The target was a bacterial carboxymuconolactone decarboxylase-like domain-containing protein.

Target sequence: MSTTAPIKYEREIPEILAQLGQVEAAVAGLGLAKPIYHLIKLRASQINGCAFCVKMHLREARADGESNDRLDRLVVWRHVADFSAAERAALAWTEALTTLDERTDYGALREALREHYSEPLIGAMSAAVAMINLWNRLQVSKH

Starting nanobody, numbered sequentially along its chain: DVQLQASGGGSVQAGGSLRLSCVASQNIENIYVMGWYRQVPGSQRERVALIIEGFLSYAGSVEGRFTISRDNAKNSIYLQMNNLKPEDSAVYYCRAQGRKSYWGQGTQVTVSS

Predicted structure:
């Protein structure tokens, strides 16, 4: 049982949320394929422990045809063969930009991305990861 | 371009309920700001309820009485309006905000005393 009342960001900062929604629409328009866009959002949400976000992004991925087997095993993506080399590069990038460990070799991760994605798509991917981390923080902190 | 078709308006006595529907001509899954506005003659359109990513935002005058929802499989958004009051009388417009702002044609809600 919570010891304090949740904050209702949708009541307190509705205009900010609306602007953030516009930024999300712009990021979605940068050309990332929907399957990897869903996986990025879902993986970051798992790491950040956002239960609402995990539920929402699972629904979205399934609605676009993502398989239950891949979704069930995303948390252990390093140890299964279900994800392509391109997807694995994107997932590693997602985890690195979510955890922000000082020891991370961003250069190596970026080189792996460049084998599969254009510079504009790497930019889109980085923006998508930043945005999902923002949404995760708002959802987690409201309770 | 996205076409929005609003329906479900009508006349009801105070305390009654109505459910508004808005059907989009195309997939709305990637539209992250959508909802309902209302307008009385001579006034500006005012926000009633919005879905903003995973957040639901309501005007204070309708909070607790109105519920917004979406069904992406049906390309639709809904407004359940309970405990209606005469001041809720207006033309209700659905909106979808993607790269452009798309508006429905409106549906009249009239609440009599």
């Amino acid at each position: 049982m919570s010891t304090t009342a949740p904050i209702k960001y949708e009541r307190e900062i509705p205009e900010i949320l609306a602007q953030l929604g516009q930024v999300e629409a712009a990021v979605a328009g940068l050309g990332l394929a929907k399957p990897i866009y869903h996986l990025i959002k879902l993986r970051a949400s798992q790491i950040n422990g956002c239960a609402f976000c995990v539920k929402m992004h699972l629904r979205e991925a399934r609605a676009d045809g993502e398989s239950n087997d891949r979704l069930d095993r995303l948390v252990v993506w390093r140890h299964v063969a279900d994800f392509s080399a391109a997807e694995r590069a994107a997932l590693a990038w997602t985890e690195a930009l979510t955890t922000l460990d000082e020891r991370t070799d961003y250069g190596a991760l970026r080189e792996a991305l460049r084998e599969h994605y254009s510079e504009p798509l790497i930019g889109a991917m980085s923006a998508a990861v930043a945005m999902i981390n923002l949404w995760n923080r708002l959802q987690v902190s409201k309770h | 371009d996205v076409q929005l078709q609003a329906s479900g308006g009508g006349s009801v006595q105070a305390g009654g309920s109505l459910r508004l529907s808005c059907v989009a001509s195309q997939n709305i899954e990637n539209i992250y700001v959508m909802g309902w506005y209302r307008q009385v003659p001579g006034s500006q359109r005012e926000r009633v309820a919005l879905i903003i990513e995973g957040f639901l935002s309501y005007a204070g005058s309708v909070e607790g009485r109105f519920t917004i929802s979406r069904d992406n499989a049906k390309n639709s958004i809904y407004l359940q309006m309970n405990n209606l009051k005469p001041e809720d009388s207006a033309v209700y417009y659905c909106r979808a905000q993607g790269r452009k702002s798309y508006w429905g044609q409106g549906t009249q809600v009239t609440v009599s005393s």

Every structure and binding outcome described here was computed, not measured.

## Step 1: positions 56 and 98

Leu56Ile altered a CDR2 residue that grazed target Glu10, and Gly98Ile a CDR3 residue with no consistent contact. Computed binding went down, and the starting design stayed. The variant could not be placed reliably, so its contacts offered no explanation.

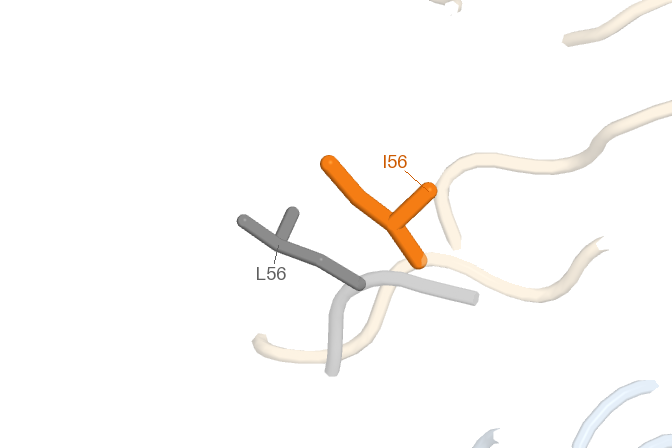
Leu56Ile, with no target residue near enough to draw; close-ups show old side chains in gray, new ones in orange and target residues in blue. In every panel, a dashed line is a polar contact in that particular model; the discussion ignores those that don't recur across predictions.

## Step 2: positions 30, 32 and 56

Asn30Lys and Tyr32Phe in CDR1 accompanied Leu56Ile. Asn30 had brushed target Lys34, while Tyr32 lay against target Glu24, Ala25 and Ala28. The variant underperformed the starting design in silico. Its pose was uncertain, but placing one lysine near another may have introduced repulsion.

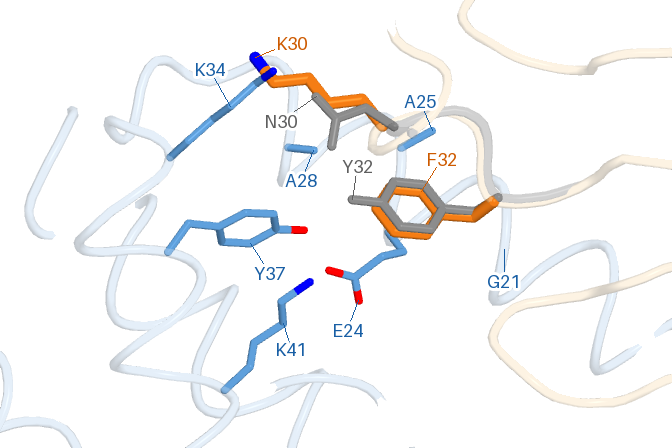
Tyr32Phe and Asn30Lys, with target Glu24, Ala25, Ala28 and Lys34.

## Step 3: positions 52 and 56

Ile52Gly, paired with Leu56Ile, removed a CDR2 side chain that rested on target Leu17 and Ala18. The result was expected to be a much weaker binder. No dependable pose emerged. Glycine may have left a gap and loosened the loop.

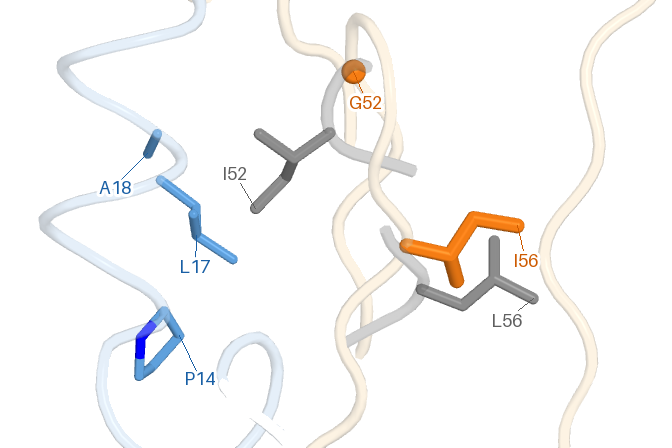
Ile52Gly and Leu56Ile, with target Pro14, Leu17 and Ala18.

## Step 4: positions 54 and 56

Gly54Asp and Leu56Pro both fell in CDR2, where Gly54 had lightly touched target Phe52, Met56 and Gln139. Computed binding dropped sharply, with no clear placement. A charge beside nonpolar side chains could have been costly, as could proline's constraint on the backbone.

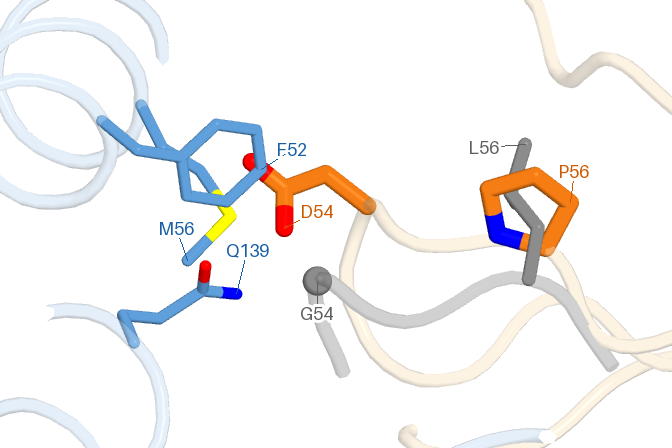
Gly54Asp and Leu56Pro laid onto the earlier pose, with target Phe52, Met56 and Gln139.

## Step 5: positions 32, 33 and 55

Tyr32Phe was combined with Val33Ile and Phe55Met. Val33 had sat against target Gly21, and Phe55 among target Tyr9, Glu10, Leu17, Trp135, Leu138 and Gln139. By the model, this variant was less likely to bind, and its position was unresolved. Flexible methionine perhaps filled that largely hydrophobic site less well than a flat ring.

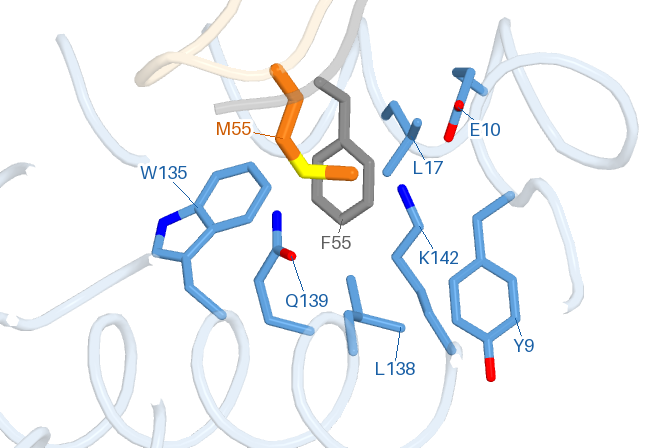
Phe55Met, with target Tyr9, Leu17, Trp135 and Leu138.

## Step 6: positions 55 to 57

Phe55Arg, Leu56Gly and Ser57Arg rewrote a stretch of CDR2 in which Ser57 had hydrogen-bonded to the backbone of target Glu10. The variant scored below the starting design in silico. No trustworthy pose was found, but long cationic side chains probably made poor replacements for a buried ring and a compact hydroxyl.

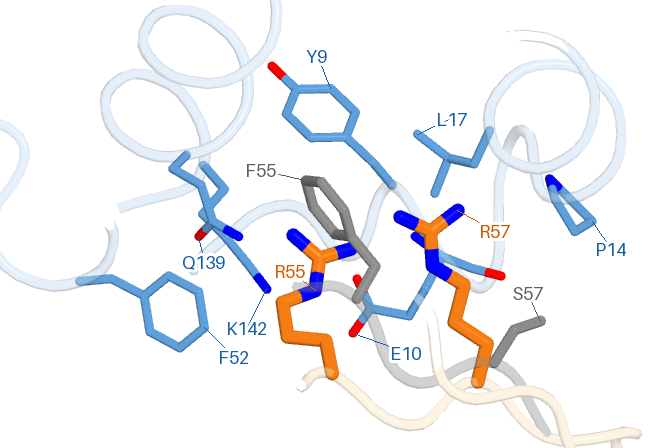
Phe55Arg and Ser57Arg laid onto the earlier pose, with target Tyr9, Glu10 and Leu17.

## Step 7: positions 54, 55 and 99

Gly54Glu and Phe55Glu put acids where the binder had approached target Phe52 and Leu17, while Arg99Leu replaced a CDR3 residue that skimmed target Gly29. Computed binding fell steeply. The new contacts were uncertain. Stripping water from adjacent carboxylates, near target Glu10, was a plausible penalty.

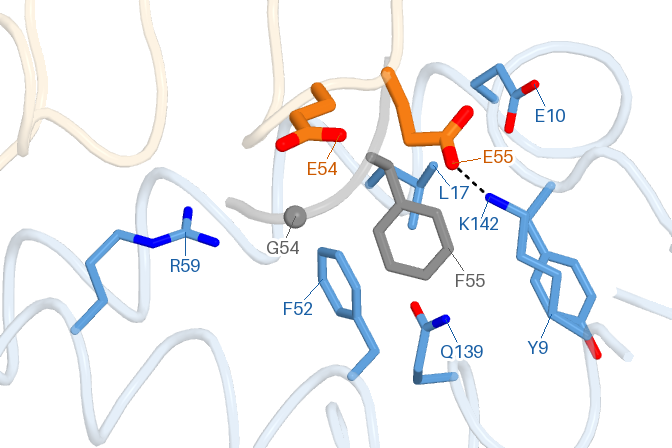
Phe55Glu and Gly54Glu, with target Glu10, Leu17 and Phe52.

## Step 8: positions 32 and 53

Tyr32His shrank the ring lying on the target helix around Ala25, and Glu53Ser shortened a CDR2 residue that leaned on target Met56 and Trp135. A weaker binder was expected, with no settled pose. Both substitutions may have sacrificed packing surface.

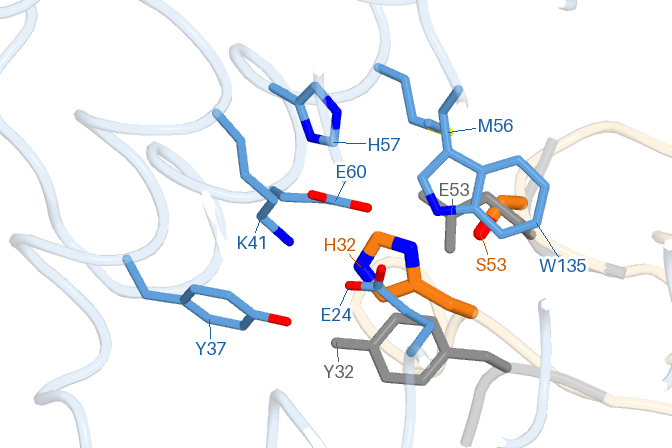
Tyr32His and Glu53Ser, with target Glu24, Met56 and Trp135.

## Step 9: positions 32, 33 and 52

Tyr32Arg, Val33Phe and Ile52Met changed residues that faced the target helix from Leu17 to Ala28. The combination underperformed in silico and could not be positioned with confidence. Phenylalanine may have been too bulky for the close approach to target Gly21.

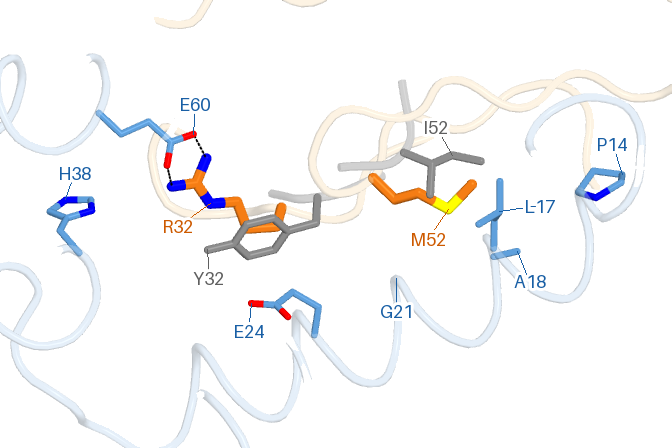
Tyr32Arg and Ile52Met, with target Leu17, Ala18, Gly21 and Glu24.

## Step 10: positions 53 and 55

Glu53Ile and Phe55Gln replaced residues that both touched target Trp135. The model rated binding less likely and gave no reliable arrangement. A polar amide at 55 may have lost more hydrophobic contact than isoleucine at 53 could supply.

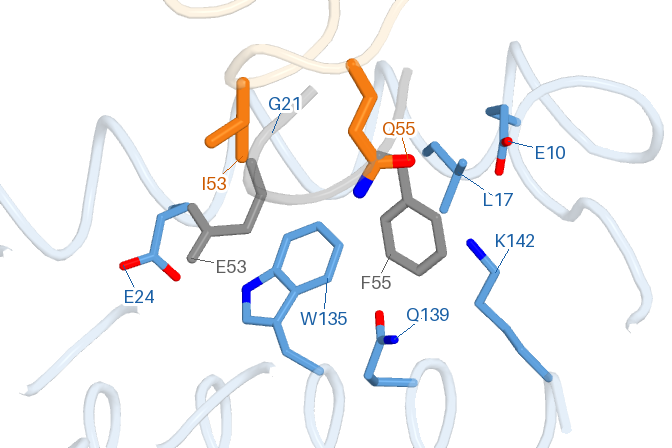
Phe55Gln and Glu53Ile, with target Leu17, Trp135 and Gln139.

## Step 11: positions 32, 52 and 55

Tyr32Ile, Ile52Asn and Phe55Tyr altered residues resting on target Ala25, Ala18 and Trp135, respectively. Predicted binding scored below that of the starting design. The pose was doubtful. Tyrosine preserved the ring at 55, but burying its hydroxyl, or losing packing at 32 and 52, could have hurt.

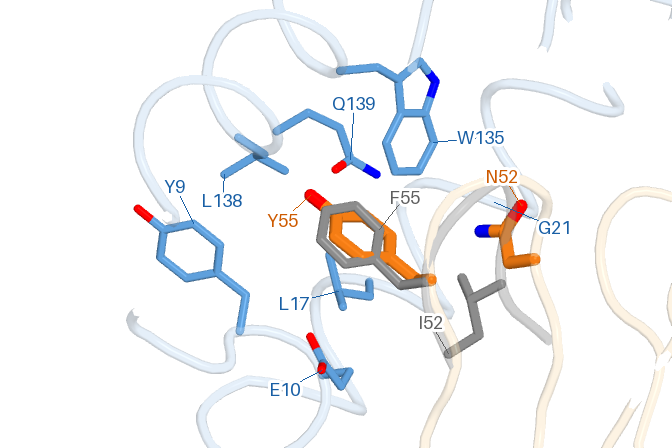
Phe55Tyr and Ile52Asn laid onto the earlier pose, with target Tyr9, Leu17 and Trp135.

## Step 12: positions 33 and 52

Val33Asn and Ile52Arg made polar the side chains that had met target Gly21, Leu17 and Ala18. Computed binding declined, again without a firm pose. That surface offered few side-chain hydrogen-bond partners, possibly leaving the new groups unsatisfied.

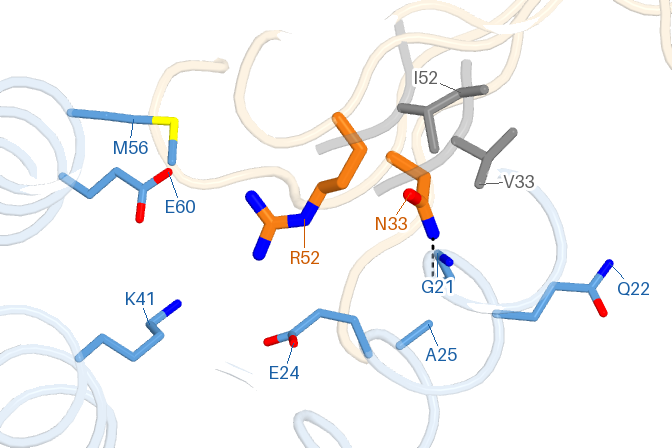
Ile52Arg and Val33Asn, with target Gly21, Gln22 and Glu24.

## Step 13: positions 29, 57 and 99

Glu29Asp shortened a CDR1 acid near the like-charged target Asp64. With it came Ser57Glu, at the hydrogen bond to target Glu10, and Arg99Tyr, beside target Gly29. The variant was expected to bind more weakly, so the starting design remained the best design so far. Its placement was unclear, though glutamate at 57 could have broken the hydrogen bond and repelled target Glu10.

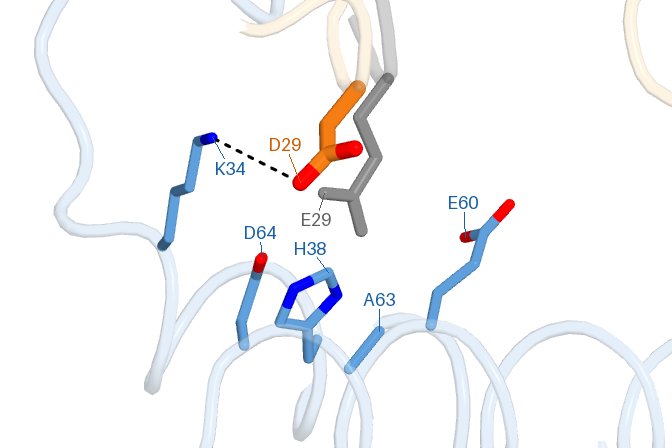
Glu29Asp, with target Lys34, Glu60 and Asp64.

## Step 14: positions 54, 55 and 99

Gly54Ala added a methyl near target Phe52, Phe55Ser removed the ring against target Leu17 and Trp135, and Arg99Lys kept the charge near target Gly29. The variant underperformed badly in silico and had no credible pose. Emptying the site that Phe55 had filled seemed the likeliest cause.

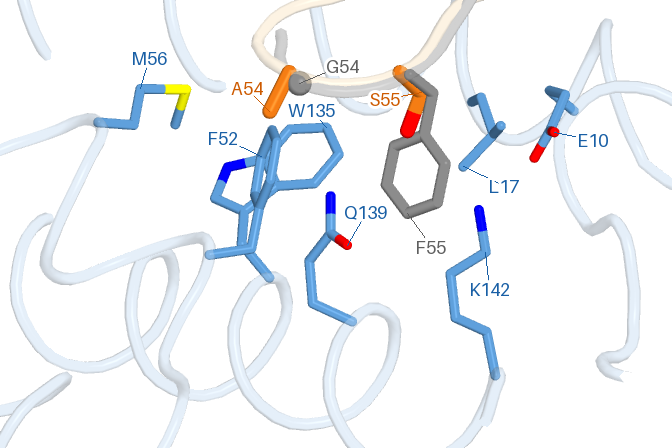
Phe55Ser and Gly54Ala laid onto the earlier pose, with target Leu17, Phe52 and Trp135.

## Step 15: positions 29 and 97

Glu29Asp, near target Asp64, was paired with Gln97Met, which replaced a CDR3 residue lying against target Gln22. Computed binding went up greatly, and both substitutions were carried forward in the best design so far.

Met97 still lay against target Gln22, and Asp29 remained near target Asp64. The contacts changed elsewhere: the binder's Gly98 backbone hydrogen-bonded to target Gln22, Arg99 met target Ala26, and Val33 reached target Ala18, while Phe55 lost target Leu138. Nonpolar methionine may have seated CDR3 more snugly on the helix. Glu29Asp had not been enough in step 13, but neither substitution was tested alone.

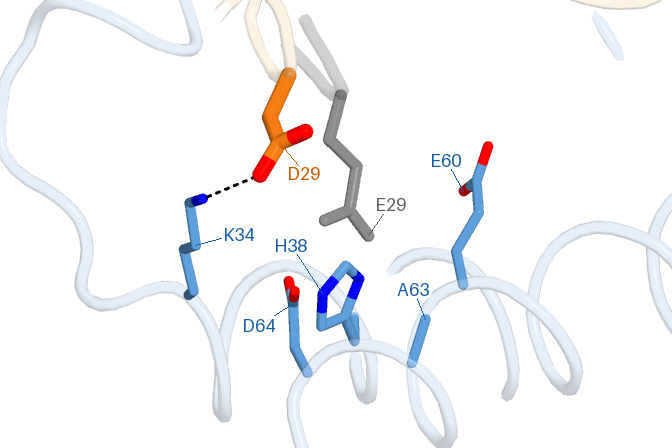
Glu29Asp, with target Lys34, His38, Glu60 and Asp64.

## Step 16: positions 52, 54 and 56

Ile52His, Gly54Tyr and Leu56Ile were added to the step 15 design. Ile52 had rested on target Leu17 and Ala18. Gly54 had only brushed target Phe52, Met56 and Gln139, and Leu56 target Glu10. The variant outperformed the best design so far in silico, and all three substitutions were kept.

The pose shifted. His52 hydrogen-bonded to target Glu24 and touched target Trp135. Tyr54 nestled among target Phe52, Cys53, Met56, His57, Trp135 and Gln139, with a hydrogen bond to His57 and a backbone hydrogen bond to Gln139. Ile56 still only grazed target Glu10.

Elsewhere, framework Arg47 formed a salt bridge with target Glu15. Ile31 met target Glu24 as Tyr32 lost it and target Gly21. Asp29 moved clear of target Asp64, although Glu53 came near the like-charged target Glu24. Tyrosine probably filled a pocket that glycine, alanine and the acids could not, but its contribution was not isolated.

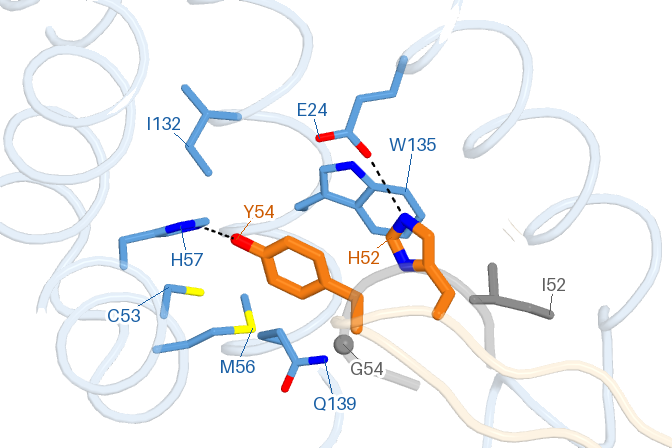
Gly54Tyr and Ile52His, with target Glu24, Met56, His57, Trp135 and Gln139.

## What the predictions favored

The step 16 design was the best overall, with computed binding far above the start and a moderately confident interface. It carried Glu29Asp, Ile52His, Gly54Tyr, Leu56Ile and Gln97Met.

Final sequence: DVQLQASGGGSVQAGGSLRLSCVASQNIDNIYVMGWYRQVPGSQRERVALIHEYFISYAGSVEGRFTISRDNAKNSIYLQMNNLKPEDSAVYYCRAMGRKSYWGQGTQVTVSS

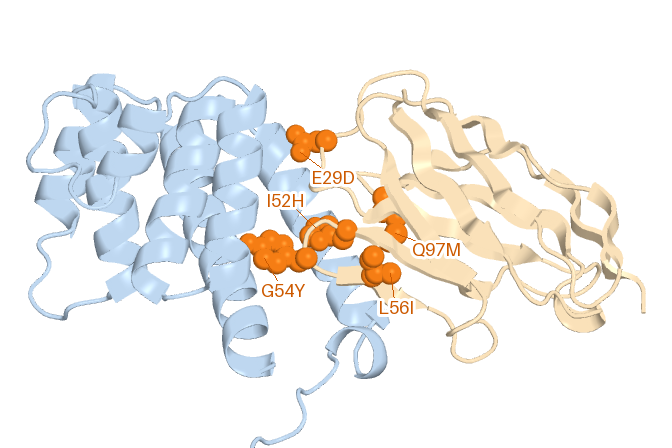
The final complex, with the target in pale blue, the binder in pale orange and side chains that differ from the start as orange spheres.

The predictions favored a CDR2 with rings gathered around target Trp135: histidine at 52 to bond with target Glu24, tyrosine at 54 to reach target His57, and phenylalanine at 55 against target Leu17. Small Ser57 held the backbone of target Glu10. Along the target helix from Gly21 to Ala26, they favored packing by Ile31, Tyr32, Val33, Met97 and Arg99, with Gly98 supplying a backbone hydrogen bond. Complementary charges lined the edges, with binder Asp29, Arg47 and Glu63 pairing with target Lys34, Glu15 and Arg11, respectively.

Substitutions always came in groups, so the cautions were tentative. The predictions argued against replacing Phe55, Tyr32 or Val33, against acids or alanine at 54, against glycine at 52, and against long charged side chains at 57.